# Reading a binding site through Tyr66

One tyrosine stands out on this surface: a broad aromatic ring on a target helix, with small and greasy residues along the same helix and charged ones close by. The target is the abortive infection bacteriophage resistance protein, from bacteria. The binder is a 67-residue miniprotein.

No laboratory measurements were used; the structures and the binding outcomes alike are computational predictions.

Target sequence: MQIDDPLRAERKLAQLGYYRLSGFWYPAREFKMSGQQQELCEVTGKPLRLDTFHAATAFDAAVGVYKFDKQLRMLMLDAIERLEVHLKTVMAHEVGYHDPMAYTNAKFVLRKWTQTYTDGRGNLRNKWTEWSQKQQSHIVRSREDCIQWHLRSGKSIPVWVAVEAWDFGDLSEFFELLSHKYQNLIVARLGLDNARILSRWMQQTSHLRNRCAHHARIWNQASPNPLGVSADPYFQKLGLDQQALTRLYGLVAVMWFLLQKFAPGSTWINDVADLIDTKPDMPGCTFKAMGFPDETGFPRKRFGLG

Starting binder, the first baseline: MEFTEEEKEEMREEMKKRLREEAKEEGFDPEEMAEMIALLDLYFEINGLEDPSFFDEVIEMIIKEFR

The tyrosine is the target's Tyr66. In the starting model, the binder's Glu35, Ala38, Leu39 and Leu42, all on helix 2, and Phe66, on helix 3, touch it. Each design below edits the current baseline, which changes only when a design replaces it.

## Helix 2 over Tyr66

What does A38N do? The binder's Ala38 sits mid-helix 2, its small side chain resting against the target's Tyr66.

Prediction: the edit brings a predicted gain, and it joins the baseline. Asn38 still touches Tyr66, and its side chain also hydrogen-bonds to the backbone of the target's His215. That added polar contact probably helps, though the binder also shifts slightly.

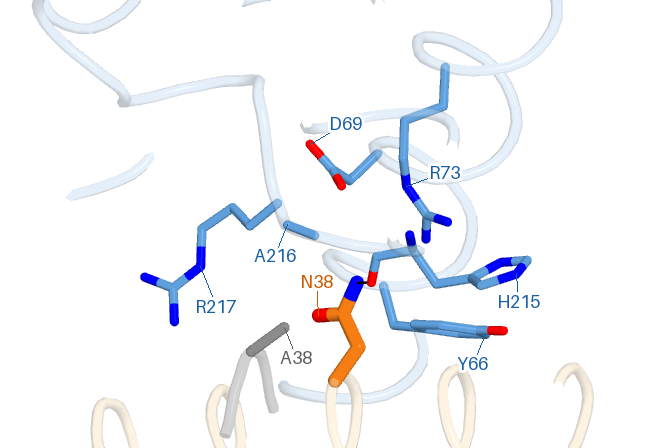
Close-up of A38N near the target's Tyr66, His215 and Arg217, with the old side chain gray, the new one orange and the target's residues blue. The close-ups each come from a single predicted structure, whose polar contacts are dashed; some don't hold up in repeat predictions, and the text doesn't count them.

What if L39V trims a neighbor? The binder's Leu39, also on helix 2, lies against the target's Phe59, Ala62, Val63 and Tyr66.

Prediction: the design ranks far worse, so the baseline stands. The model no longer places the binder reliably, and no new contacts can be read. Valine is shorter than leucine, so it likely fills this greasy patch less well.

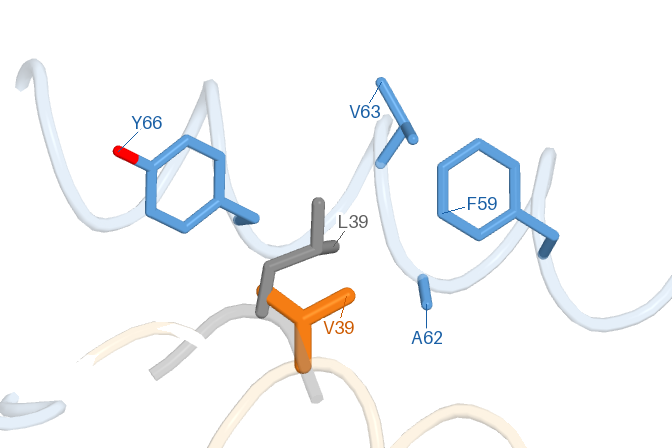
Close-up of L39V, laid onto the earlier design's pose, with the target's Phe59, Ala62, Val63 and Tyr66.

What if E35R reverses a charge? The binder's Glu35, on helix 2, hydrogen-bonds to the target's Tyr66 and His215, lies against both, and forms a salt bridge with Arg73.

Prediction: the edit is predicted to impair binding, and it is dropped. The binder settles in a different pose, where Arg35 has no lasting contact with the target. A likely reason is that a positive side chain is poorly matched to Arg73.

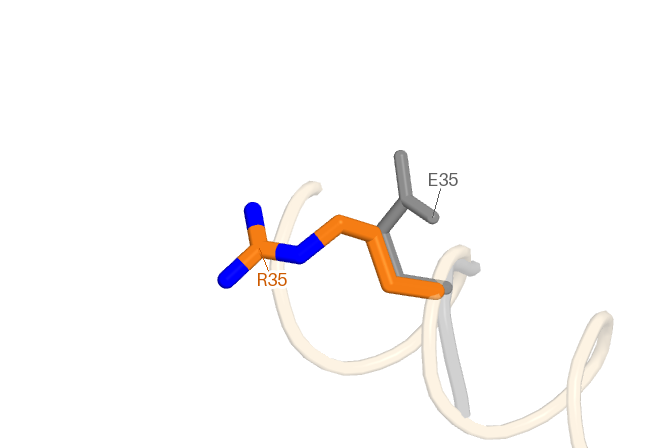
Close-up of E35R, with the old binder laid onto the new pose and no target residue close enough to be drawn.

## The helix 3 edge and the Arg217 side

Can E65R improve the helix 3 edge? The binder's Glu65 lies against the target's Val63 and forms a salt bridge with Lys67.

Prediction: this design ranks worse, and the baseline is kept. Arg65 still reaches Val63 but now sits near Lys67 with the same charge, a plausible cost. Contacts rearrange elsewhere too: the binder's Glu45 gains a hydrogen bond to the target's Asn220, while Ile46 leaves Ala58 and Ala61 for Val65.

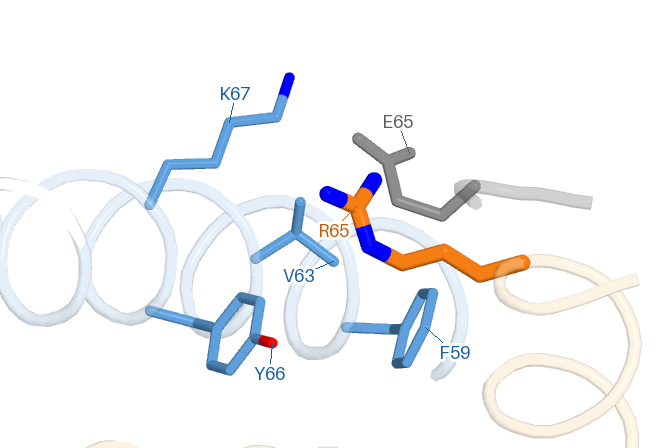
Close-up of E65R with the target's Phe59, Val63, Tyr66 and Lys67.

Would an aromatic ring serve at position 45, through E45F? The binder's Glu45, on helix 2, forms a salt bridge with the target's Arg217.

Prediction: a large predicted loss, and the edit is not carried forward. The binder's placement becomes unreliable, so its new contacts are unknown. Phenylalanine has no charge to pair with Arg217, which may explain much of the loss.

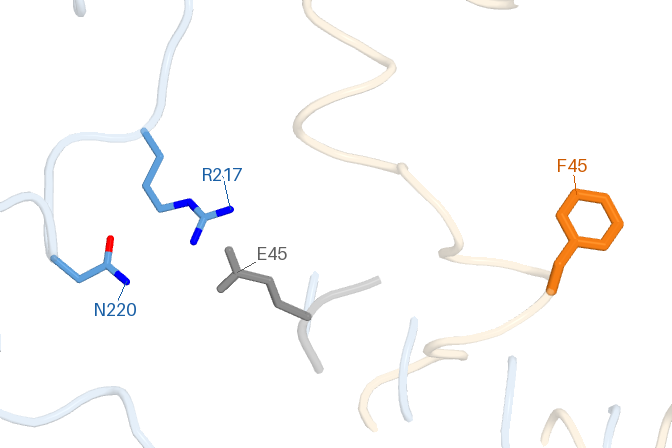
Close-up of E45F, laid onto the earlier design's pose, with the target's Arg217 and Asn220.

What about two helix 3 edits together, I62V and E65F? The binder's Ile62 touches the target's Phe59; Glu65 has the Val63 and Lys67 contacts described above.

Prediction: the pair is predicted to improve binding, and both edits enter the baseline. Val62 keeps Phe59, while Phe65 meets Val63, Tyr66 and Lys67. The salt bridge is gone, but an aromatic side chain plausibly suits Val63 and Tyr66 better. The two edits share the credit, since neither is tried alone.

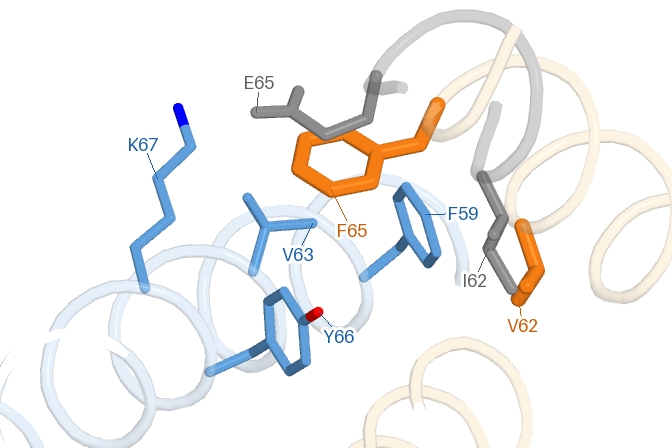
Close-up of E65F and I62V with the target's Phe59, Val63, Tyr66 and Lys67.

## Aromatic contacts and the loop between helices

Does Y43H, paired with E50H, keep the contact with the small residues? The binder's Tyr43, on helix 2, lies against the target's Ala58 and Phe59. Glu50, in the loop before helix 3, has no lasting contact.

Prediction: the pair is predicted to be very harmful, and the baseline is unchanged. Yet His43 still touches Ala58 and Phe59 and adds Ala62, while His50 touches nothing steadily. The contacts do not explain the loss, nor show which edit causes it.

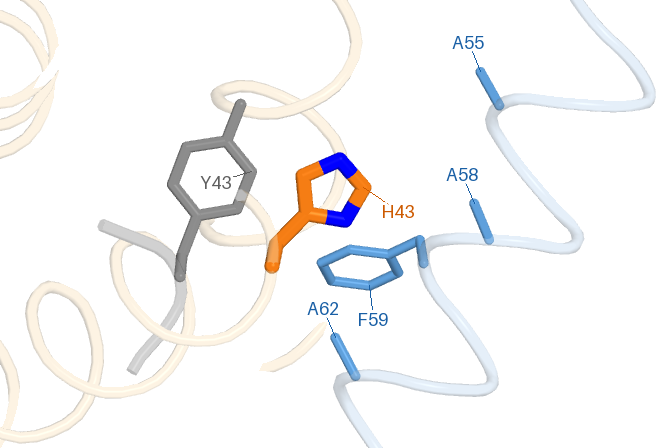
Close-up of Y43H with the target's Ala55, Ala58, Phe59 and Ala62.

What if the same loop position becomes greasy, through E50L? The baseline's Glu50 has no steady partner on the target.

Prediction: the edit is predicted to be harmless but no help, so it is not adopted. Leu50 also finds no steady partner, which fits the flat result, although the pose shifts a little.

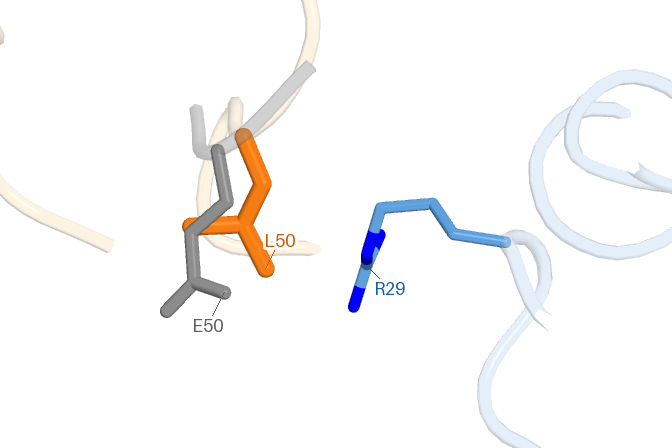
Close-up of E50L, with the old binder laid onto the new pose, near the target's Arg29.

How do F54Y and F66L fare together on helix 3? The binder's Phe54 lies against the target's Asp51 and Ala55, and its Phe66 against Tyr66.

Prediction: a large predicted loss, leaving the baseline in place. No dependable pose remains from which to read contacts. The pair adds a polar hydroxyl at one site and removes an aromatic ring at the other; either could hurt, and this design cannot separate them.

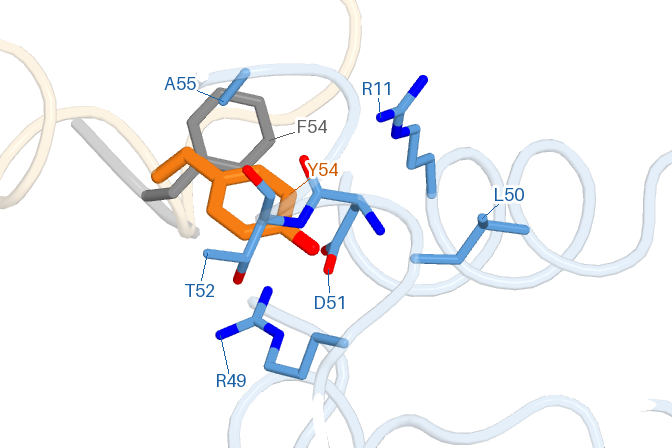
Close-up of F54Y, laid onto the earlier design's pose, with the target's Arg49, Asp51 and Ala55.

## From His215 to Arg217, with helix 3 alongside

What do E31D and L42T do at two points on helix 2? The binder's Glu31 rests against the target's His215. Leu42 touches Val65, Tyr66 and Arg217.

Prediction: the design ranks far better, and both edits become part of the baseline. Asp31 adds a hydrogen bond to His215. Thr42 touches Ala62, Val65 and Tyr66 but leaves Arg217, which now forms a salt bridge with the binder's Asp41. These added polar contacts may underlie the gain, but the edits' effects cannot be divided.

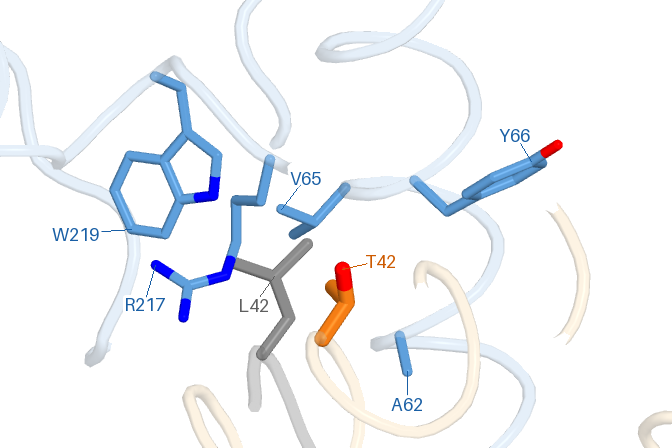
Close-up of L42T with the target's Ala62, Val65, Tyr66, Arg217 and Trp219.

Can A34G and V58L be combined? The binder's Ala34, on helix 2, lies against the target's His215; Val58, on helix 3, only grazes Phe59.

Prediction: the pair is predicted to impair binding severely, so the baseline holds. The model gives no dependable placement. Glycine removes a small contact and leucine adds bulk, but the cause remains open.

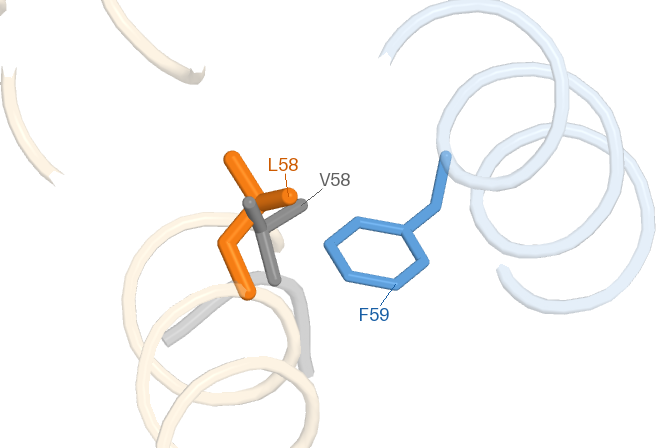
Close-up of V58L, laid onto the earlier design's pose, with the target's Phe59.

Is the helix 3 contact made by Glu60 needed, or will E60T do? The binder's Glu60 lies against the target's Thr44.

Prediction: essentially no change, and the baseline keeps its glutamate. Thr60 has no lasting target contact, so the original one probably contributes little.

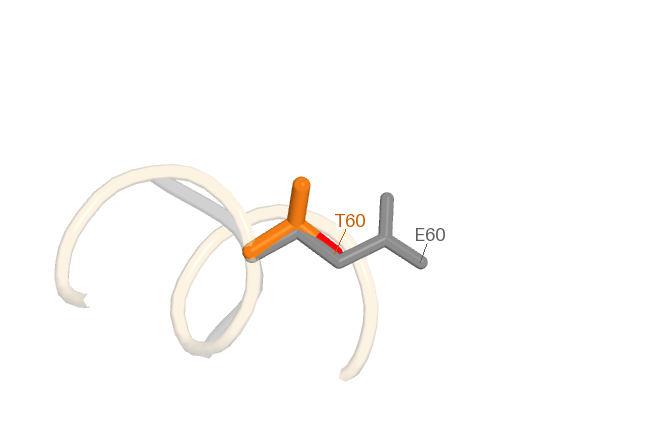
Close-up of E60T, with the old binder laid onto the new pose and no target residue close enough to be drawn.

What if D41E lengthens an acid while I46L reshapes a greasy neighbor? On helix 2, the binder's Asp41 forms a salt bridge with the target's Arg217, and Ile46 touches Val65 and Trp219.

Prediction: the design ranks far worse and is set aside. The pose differs: Glu41 has no steady contact, and Leu46 meets Pro283 instead. Losing the Arg217 salt bridge may matter, but the edits are not separated.

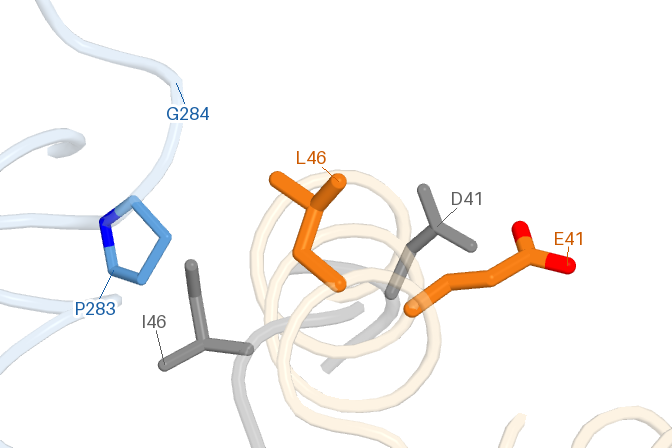
Close-up of I46L and D41E, with the old binder laid onto the new pose, near the target's Pro283 and Gly284.

## The start of helix 3 and the helix 2 face

Does S53E help near a positive residue? The binder's Ser53, at the start of helix 3, just brushes the target's Arg49.

Prediction: the edit is predicted to be very harmful, and the baseline remains. An acid near Arg49 might sound attractive, but the model finds no reliable pose, and the contacts do not explain why.

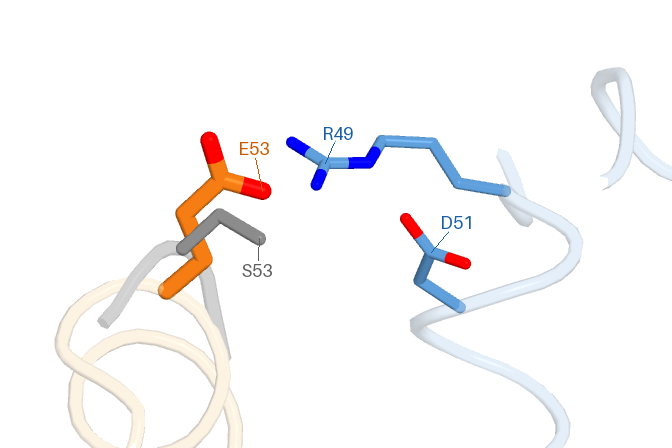
Close-up of S53E, laid onto the earlier design's pose, with the target's Arg49 and Asp51.

How do A34G and I46L behave as a pair? The binder's Ala34 lies against the target's His215, and Ile46 against Val65 and Trp219.

Prediction: binding is predicted to stay about level, so the baseline is retained. Gly34 only skims His215; Leu46 touches Ala62 and Val65. Asn38 gains a hydrogen bond to the target's Asp69, while Asn47 loses its contacts with Ala58. These gains and losses may offset each other.

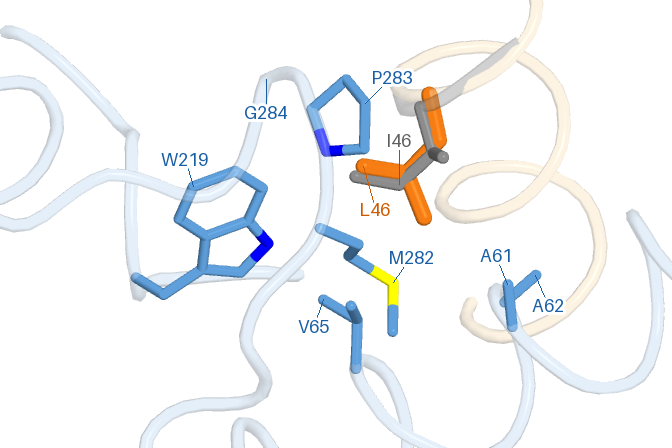
Close-up of I46L, with the old binder laid onto the new pose, near the target's Ala62, Val65, Trp219 and Pro283.

Is a longer amide better at position 38, with N38Q and K64E together? The binder's Asn38 touches the target's Tyr66 and Arg217, and its side chain hydrogen-bonds to the backbone of His215. Lys64, on helix 3, scarcely meets Val43.

Prediction: a large predicted loss, and the baseline stays. Gln38 moves to the target's Tyr97 and gives up all its earlier contacts; Glu64 has none that last. The longer side chain may fit poorly, though K64E could contribute.

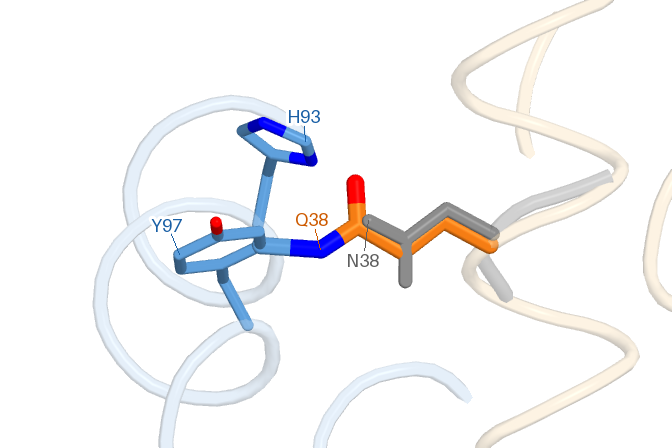
Close-up of N38Q, with the old binder laid onto the new pose, near the target's His93 and Tyr97.

The overall best is therefore the baseline carrying A38N, I62V, E65F, E31D and L42T, predicted to bind far better than the start.

Best design: MEFTEEEKEEMREEMKKRLREEAKEEGFDPDEMAEMINLLDTYFEINGLEDPSFFDEVIEMVIKFFR

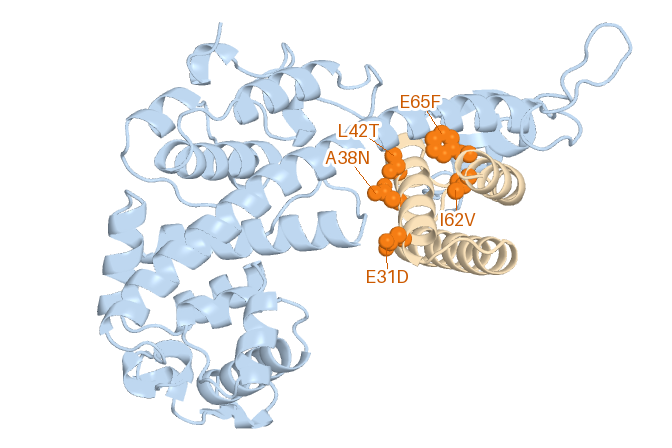
The whole final complex, target pale blue and binder pale orange, with the side chains that differ from the start as orange spheres.

## What this target wants from a binder

The predictions favor a helix 2 that combines greasy and polar contacts. Position 39 wants leucine, long enough to cover the target's Phe59, Ala62, Val63 and Tyr66. Position 35 wants an acid facing Arg73, and position 45 an acid facing Arg217. Asparagine suits position 38; glutamine there, tested only alongside K64E, goes with a large loss. Aspartate at 31 and threonine at 42 are favored as a pair.

On helix 3, position 65 favors phenylalanine over arginine beside Val63 and Lys67, although its gain came with I62V. Keeping Phe54 and Phe66 is prudent, as is keeping Tyr43 and Asp41, but those losses all came from paired edits. Ser53 is best left alone, for reasons the contacts do not show.

Positions 50 and 60 look more forgiving: leucine at 50 and threonine at 60 change little. Glycine at 34 and leucine at 46 are tolerated together, so neither need be the culprit in its other, failed pairing. Above all, avoid placing positive charge near Arg73 or Lys67, or giving up the acid that faces Arg217.